Side-chain swaps in a minibinder against ribosome-binding factor A

The target is ribosome-binding factor A from Methylobacterium.

Target sequence: MVDTEITPALKDAIETVIRQELGRFGIAQVEAIGTEDHDGDPVIRVLVHYSHADAEPDPKVASETITKLNDRLFELKEPRFAYISHDVPEVVRRRRGRP

Starting binder sequence: MRKKLKTLFYQIIEKAVNKKMKKLRKEFFEAEKNKDSNEEQIELIEKMEKAYRIRDIMFDKLDDIFDNNSNDKVIIEAFLELISELMKLLSQ

Computed backbone of the complex, before any changes:
């Protein structure tokens, strides 16, 4: 049975690292879900929702954030490895007739 | 396209390193649970630190490949050699 629990303390720790490292890009929401990867290993999937369509952390910042997050999880004795997905909103333009 | 190619190559390097790190962390927590010797636990921590150092070196080399070349075919060929080196280093 896969343990998918993310405790409030663990969520707070994850969100703290994410906001510290990525907050300058404008974060709307951070989600964290316990799941399994394709090997059947328990992992944590962190989804970062950005506020702006032009927010895009460069690859090195994204990689360092994963490192710092997993270092923090290691300090907390969390055995699950965490992966981060970055969700950037799309600009949706709708014509509502002529103003 | 060159920005998207560079991002893809960073992601390939990161993914390989993260796979190794996931394995090493799993081994470390198993060793801790089984009360394996401190030397064995320290060795695993050193391997984790080494894997991150390898990633940083590979990122720097990837930057050099893109900085020194404008031809996509040359860049791709150099990257494939870099990946071969990465996989060799991670297997140690």
């Amino acid at each position: 049975m896969v343990d998918t629990e993310i405790t409030p303390a663990l969520k707070d720790a994850i969100e703290t690292v994410i906001r510290q490292e990525l907050g300058r890009f404008g974060i709307a929401q951070v989600e964290a879900i316990g799941t399994e990867d394709h090997d059947g290993d328990p992992v944590i999937r962190v989804l970062v929702h950005y506020s702006h369509a032009d927010a895009e952390p460069d690859p090195k910042v994204a990689s360092e954030t994963i490192t710092k997050l997993n270092d923090r999880l290691f300090e907390l004795k969390e055995p699950r490895f965490a992966y981060i997905s970055h969700d950037v909103p799309e600009v949706v333009r709708r014509r509502r007739g002529r103003p | 396209m060159r920005k998207k190619l560079k991002t893809l190559f960073y992601q390939i390097i990161e993914k390989a390193v993260n796979k190794k790190m996931k394995k090493l962390r799993k081994e470390f927590f198993e060793a801790e649970k089984n009360k394996d010797s401190n030397e064995e636990q320290i060795e695993l921590i050193e391997k984790m630190e080494k894997a991150y150092r390898i990633r940083d070196i590979m990122f720097d080399k990837l930057d050099d490949i893109f900085d020194n070349n404008s031809n996509d075919k040359v860049i791709i060929e150099a990257f494939l050699e870099l990946i071969s080196e990465l996989m060799k280093l991670l297997s140690q």

All structures and effects on binding described here are computed, not measured.

The first round makes the swap K6Q in the binder's first helix, and it is predicted to be neutral. Neither lysine nor glutamine keeps a steady contact with the target, so the lost charge probably has little to act on. The starting design remains the reference, the best design so far, on which each new swap is made.

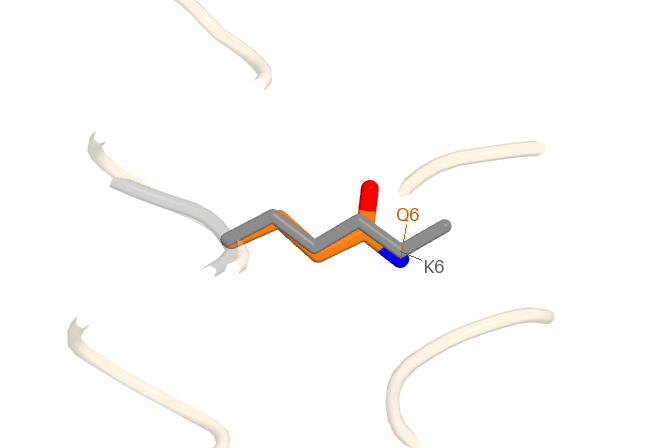
K6Q, with the old side chain in gray and the new one in orange; target residues, blue in these close-ups, are too distant to appear here. Dashes in these pictures mark polar contacts in a single prediction; the description keeps to bonds found in a majority of the models.

F29M, farther along that helix, is expected to hurt. The binder's phenylalanine lies against target F74, K77, E78 and P79, whereas methionine reaches only F74 and P79. A broad, rigid ring seems to cover this patch better than a flexible chain, and a new hydrogen bond from binder R25 to target N70 does not make up the difference.

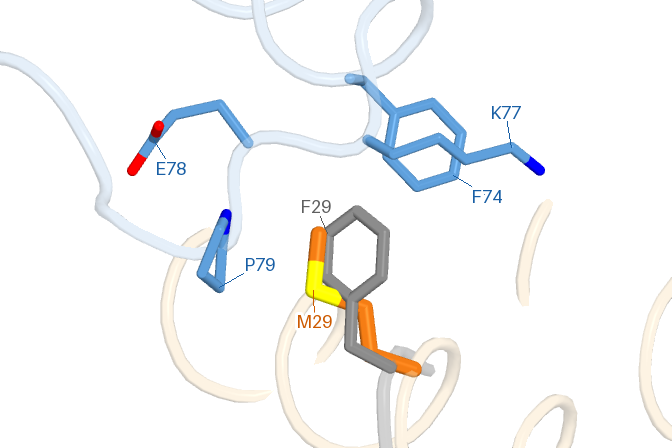
F29M beside target F74, K77, E78 and P79.

With E14F/K26R, computed binding goes down. The ring at binder position 14 keeps the glutamate's contact with target S63 and adds I66, while arginine at 26 preserves the salt bridge to target D41. The contacts do not explain the decline, and either swap could be responsible.

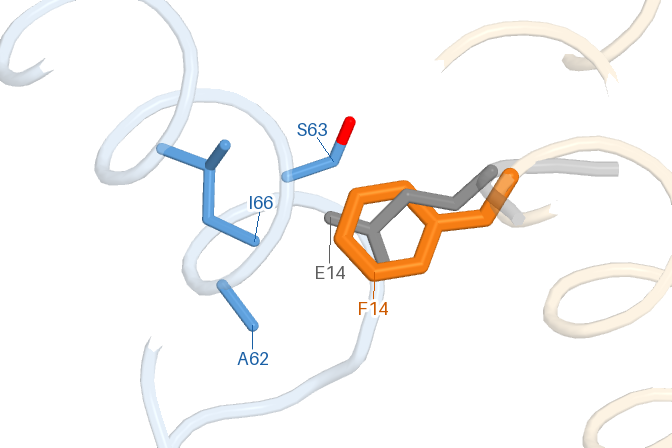
E14F near target A62, S63 and I66.

E14I is predicted to leave binding about the same. Isoleucine still touches target S63 and also reaches P59, while elsewhere the salt bridge from binder D60 to target K60 disappears. The position evidently accepts a branched hydrophobic side chain, but with no net gain, and the reference stays as it is.

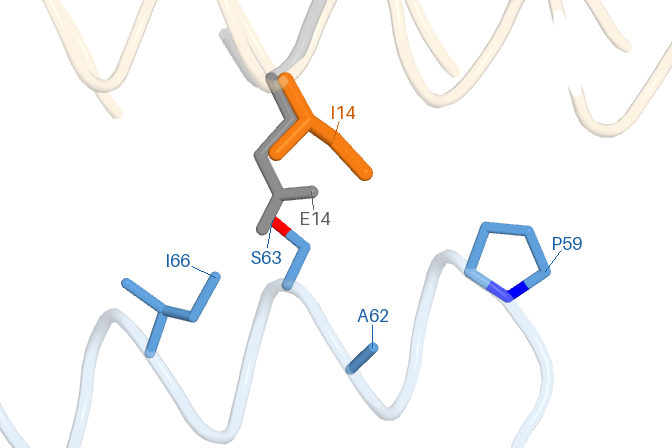
E14I with target P59, A62, S63 and I66.

One helical turn away, N18H is expected to reduce affinity. The binder's asparagine rests against target F81, and histidine touches both F81 and I66. The added contact brings no benefit, perhaps because the bulkier ring fits this space less comfortably.

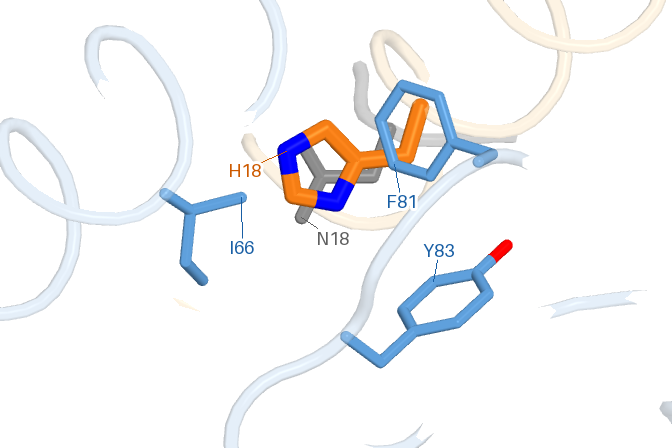
N18H among target I66, F81 and Y83.

The next round, K3Y/R25S, is predicted to diminish binding. Binder position 3 has no steady contact with either side chain. R25, however, hydrogen-bonds to the target backbone at N70, E78 and R80 and lies against F74 and F81, whereas serine only grazes F74 and P79. Although binder I45 now meets target F74, the vacated space at 25 is the likelier cause, with the caveat that the swaps are not tested apart.

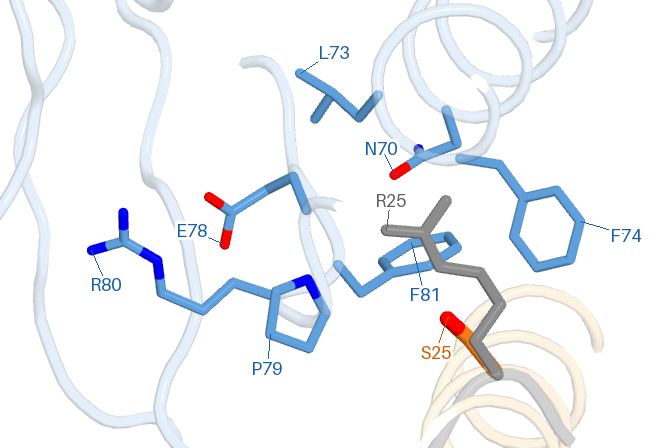
R25S in the target site that includes N70, F74, E78, P79, R80 and F81.

In the binder's second helix, M48I is predicted to be deleterious. Both side chains touch target F74, so the contacts offer no clear reason. Isoleucine is shorter and branches next to the backbone, and may settle against the ring less readily than methionine.

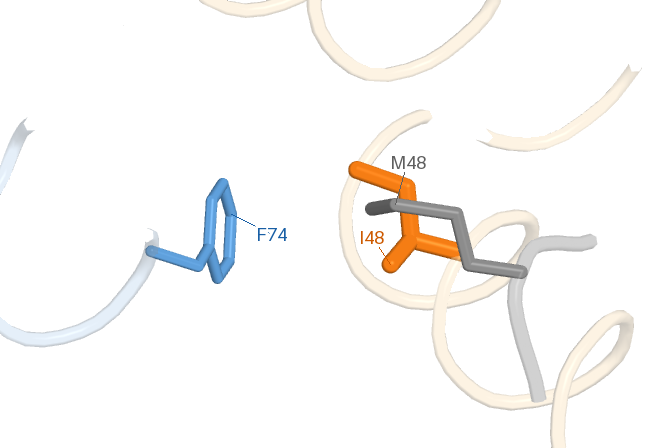
M48I next to target F74.

R25I/Y52F is expected to enhance affinity. Isoleucine at binder position 25 gives up the arginine's backbone hydrogen bonds and sits against target P79, and phenylalanine at 52 keeps the tyrosine's contact with target T67. Elsewhere, binder I45 meets target F74, binder E14 trades its packing against target S63 for a hydrogen bond, binder R55 bonds to the S63 backbone, and binder T7 leaves target P59. Isoleucine may cover this largely nonpolar patch as serine cannot, while avoiding the cost of stripping water from a charge. Neither swap can be credited alone, and both are carried into the new reference.

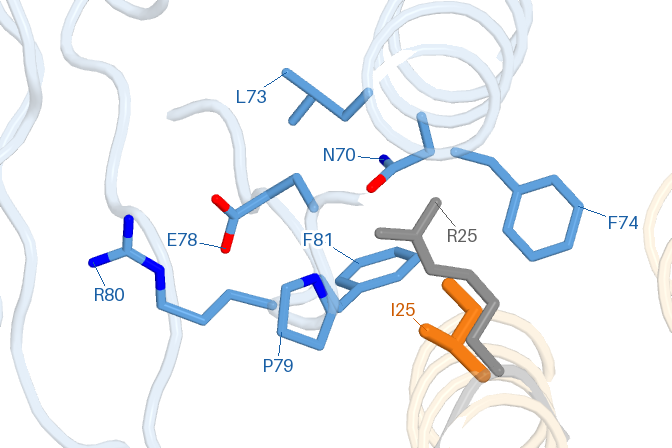
R25I with target N70, F74, E78, P79, R80 and F81.

On this background, F28W/D63F is expected to hurt. Tryptophan at binder position 28 touches target F74, as phenylalanine does. The ring at 63 finds no steady partner and forfeits the salt bridge to target K60, and the bridge from binder E32 to target K77 also goes. The lost charge pairs are a plausible cause, though the larger ring at 28 may contribute.

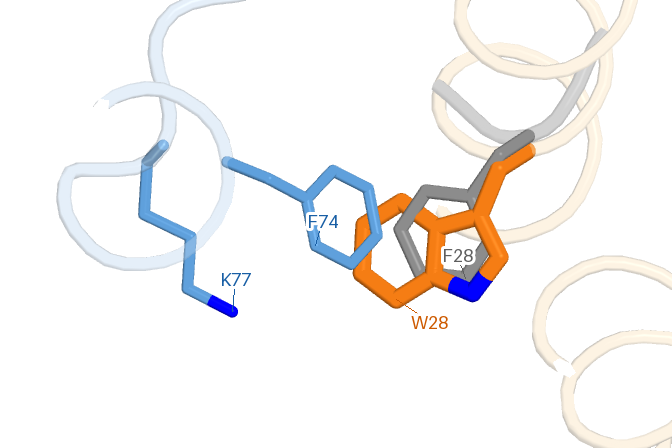
F28W alongside target F74 and K77.

Computed binding goes down with R55N. The binder's arginine lies against target S63, hydrogen-bonds to its backbone and to T67, and forms a salt bridge with E64. Asparagine retains only the bond to T67, and renewed packing of binder E14 against S63 does not compensate. Length and positive charge together probably let arginine span this polar face of the target helix.

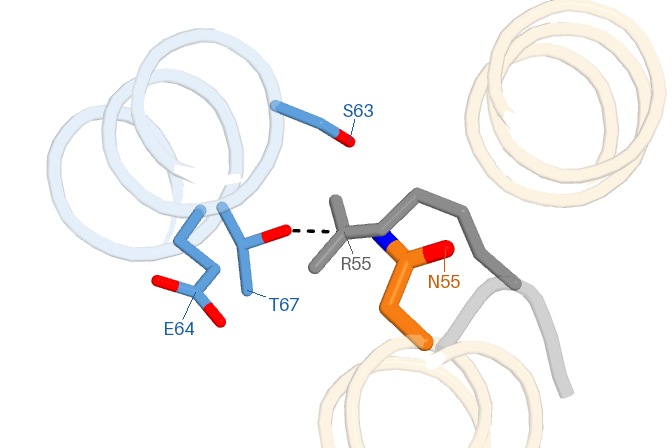
R55N facing target S63, E64 and T67.

The pair M21I/F59V is predicted to diminish binding sharply. Isoleucine at binder position 21 keeps the methionine's contact with target F81. At 59, phenylalanine covers target K60 and S63, while valine reaches only K60. Both new residues are shorter and branch near the backbone, which can loosen packing and is less favorable in a helix, but their shares of the loss cannot be separated.

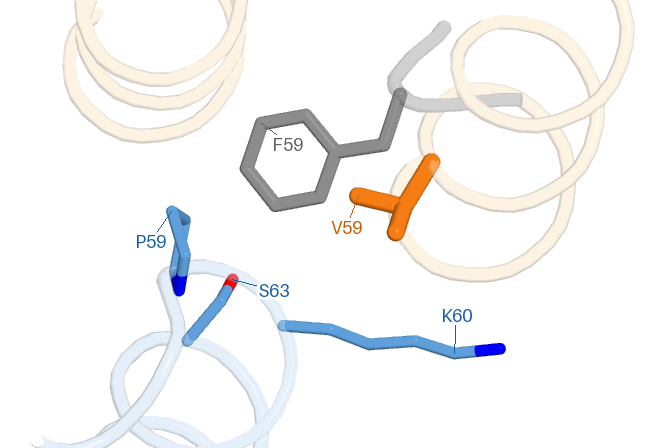
F59V with target P59, K60 and S63.

K22R/D60N conserves shape fairly well, and it is expected to reduce affinity. Binder K22 forms salt bridges with target D37, D39 and D41 and touches F81. Arginine keeps D37, D39 and F81 and gains a hydrogen bond to Y83, but loses D41. At binder position 60, the salt bridge to target K60 becomes a hydrogen bond. Each swap gives up a charge pair; since the D60 bridge also vanishes in the neutral E14I round, position 22 is the somewhat stronger suspect.

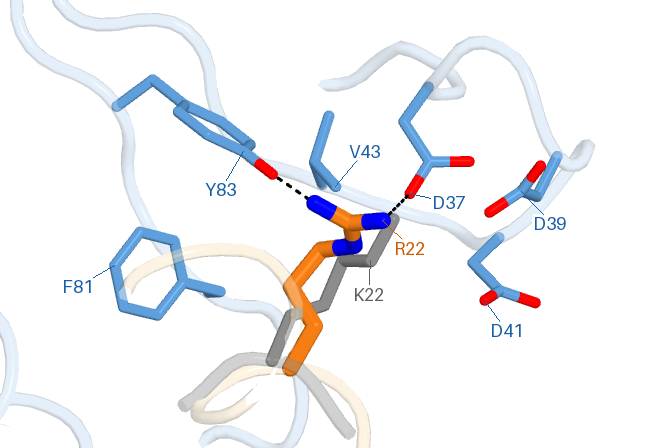
K22R among target D37, D39, D41, F81 and Y83.

E14Q is predicted to boost binding. Like the glutamate in the reference, glutamine hydrogen-bonds to target S63 and touches I66, and it also fits closely against S63. Binder T7 returns to target P59, and binder N18 reaches target Y83. As isoleucine gave no gain here on the earlier background, removing the charge is probably not enough: the site appears to prefer a neutral side chain that can still hydrogen-bond. The swap joins R25I/Y52F in the reference.

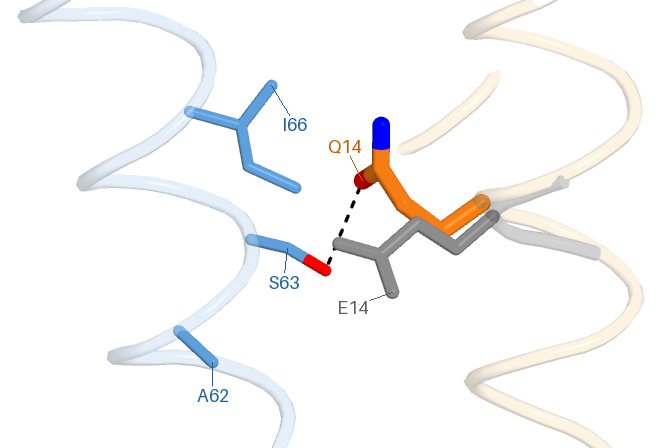
E14Q beside target A62, S63 and I66.

With Y10F/I25H, computed binding goes down steeply. Phenylalanine at binder position 10 keeps the tyrosine's contacts with target P59 and K60. Binder I25, which in the current reference touches target P79 and F81, gives way to a histidine that touches F74 and F81 instead. A polar ring that misses P79 may suit the patch poorly, but that shift hardly explains so large a drop, and the missing hydroxyl at 10 could also matter.

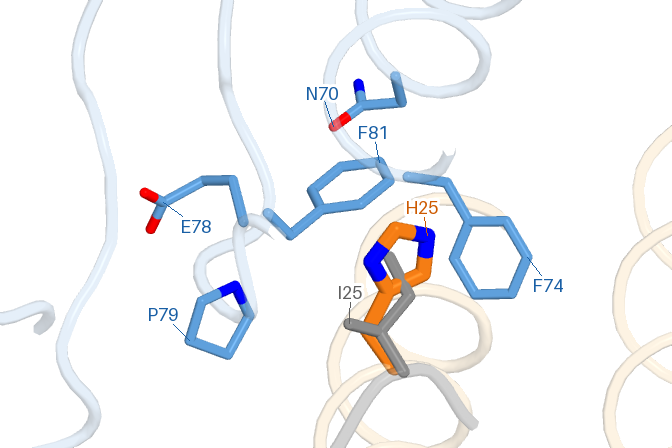
I25H near target N70, F74, E78, P79 and F81.

I57E, in the binder's second helix, is predicted to be neutral. The chemical change is considerable, but neither residue makes steady contact with the target, which probably explains the tolerance. The swap is not kept.

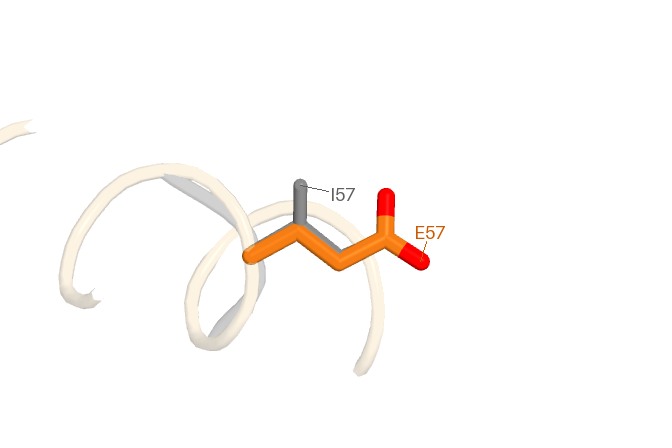
I57E, with no target residue near enough to be drawn.

F28Y is expected to make little difference. The binder's ring stays against target F74, although binder N18 loses touch with target Y83. There seems to be room for a hydroxyl at 28 but no reward for it, and the reference keeps phenylalanine.

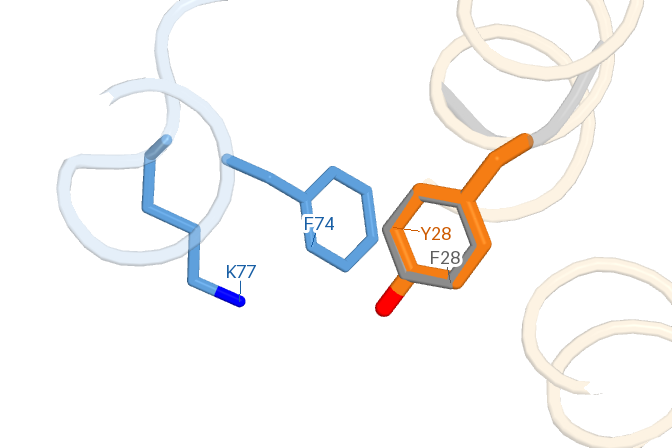
F28Y next to target F74 and K77.

Q11S/M58K is predicted to be strongly deleterious. Neither binder position has a steady target contact in the reference, and the variant cannot be placed on the target with confidence, so its contacts cannot be compared. One possibility is that lysine at 58 disturbs the binder's own packing, or that serine weakens the first helix. Positions without target contacts are therefore not always free to change.

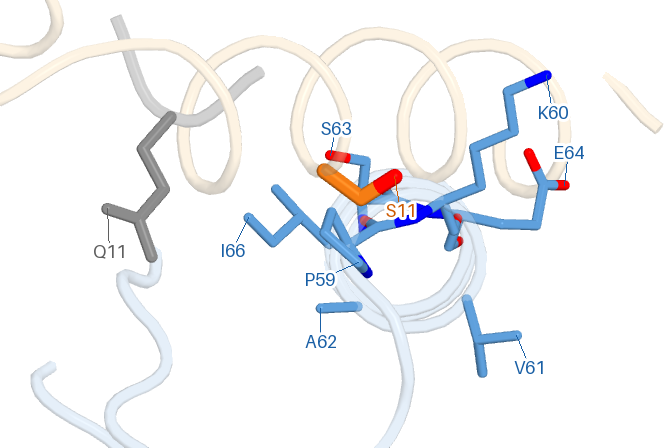
Q11S, laid onto the pose of the reference, near the target stretch from P59 to E64 and I66.

The best design overall carries E14Q/R25I/Y52F. It is predicted to bind far better than the starting design, and its interface is modelled with confidence.

Final binder sequence: MRKKLKTLFYQIIQKAVNKKMKKLIKEFFEAEKNKDSNEEQIELIEKMEKAFRIRDIMFDKLDDIFDNNSNDKVIIEAFLELISELMKLLSQ

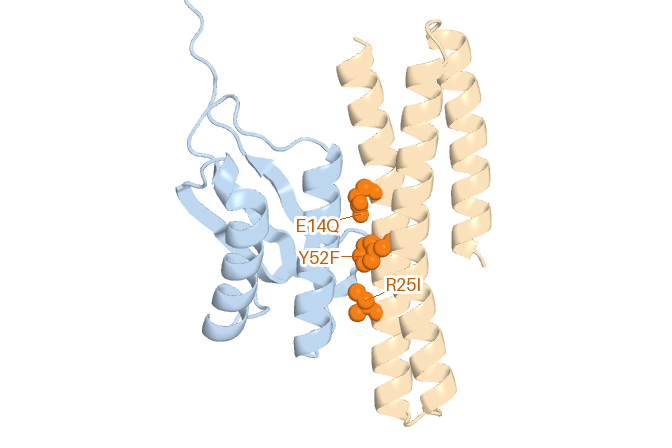
The final complex, with the target in pale blue, the binder in pale orange and the side chains that differ from the start as orange spheres.

The predictions favor a binder that covers target F74, P79 and F81 with well-fitted nonpolar side chains. Phenylalanine at binder position 29 and methionine at 48 each outdo the alternative tried, and position 28 takes phenylalanine or tyrosine. Methionine at 21, isoleucine at 25 and phenylalanine at 52, the last against target T67, are supported only by paired swaps. Asparagine is preferred to histidine at 18, beside target F81.

Along the target helix from P59 to T67, the predictions favor glutamine at binder position 14 to bond with S63, and arginine at 55 to span S63, E64 and T67, with Y10 and F59 best left in place. Charges in the favored design mostly complement the target's: binder K22 and K26 face the aspartate cluster of D37, D39 and D41, binder D63 meets target K60, and binder E32 meets target K77. The changes to avoid, on these predictions, are shortening the side chains at 55 and 59, placing serine or histidine at 25, giving up several salt bridges at once, and altering 11 and 58 together. Added bulk or an extra contact does not by itself improve computed binding.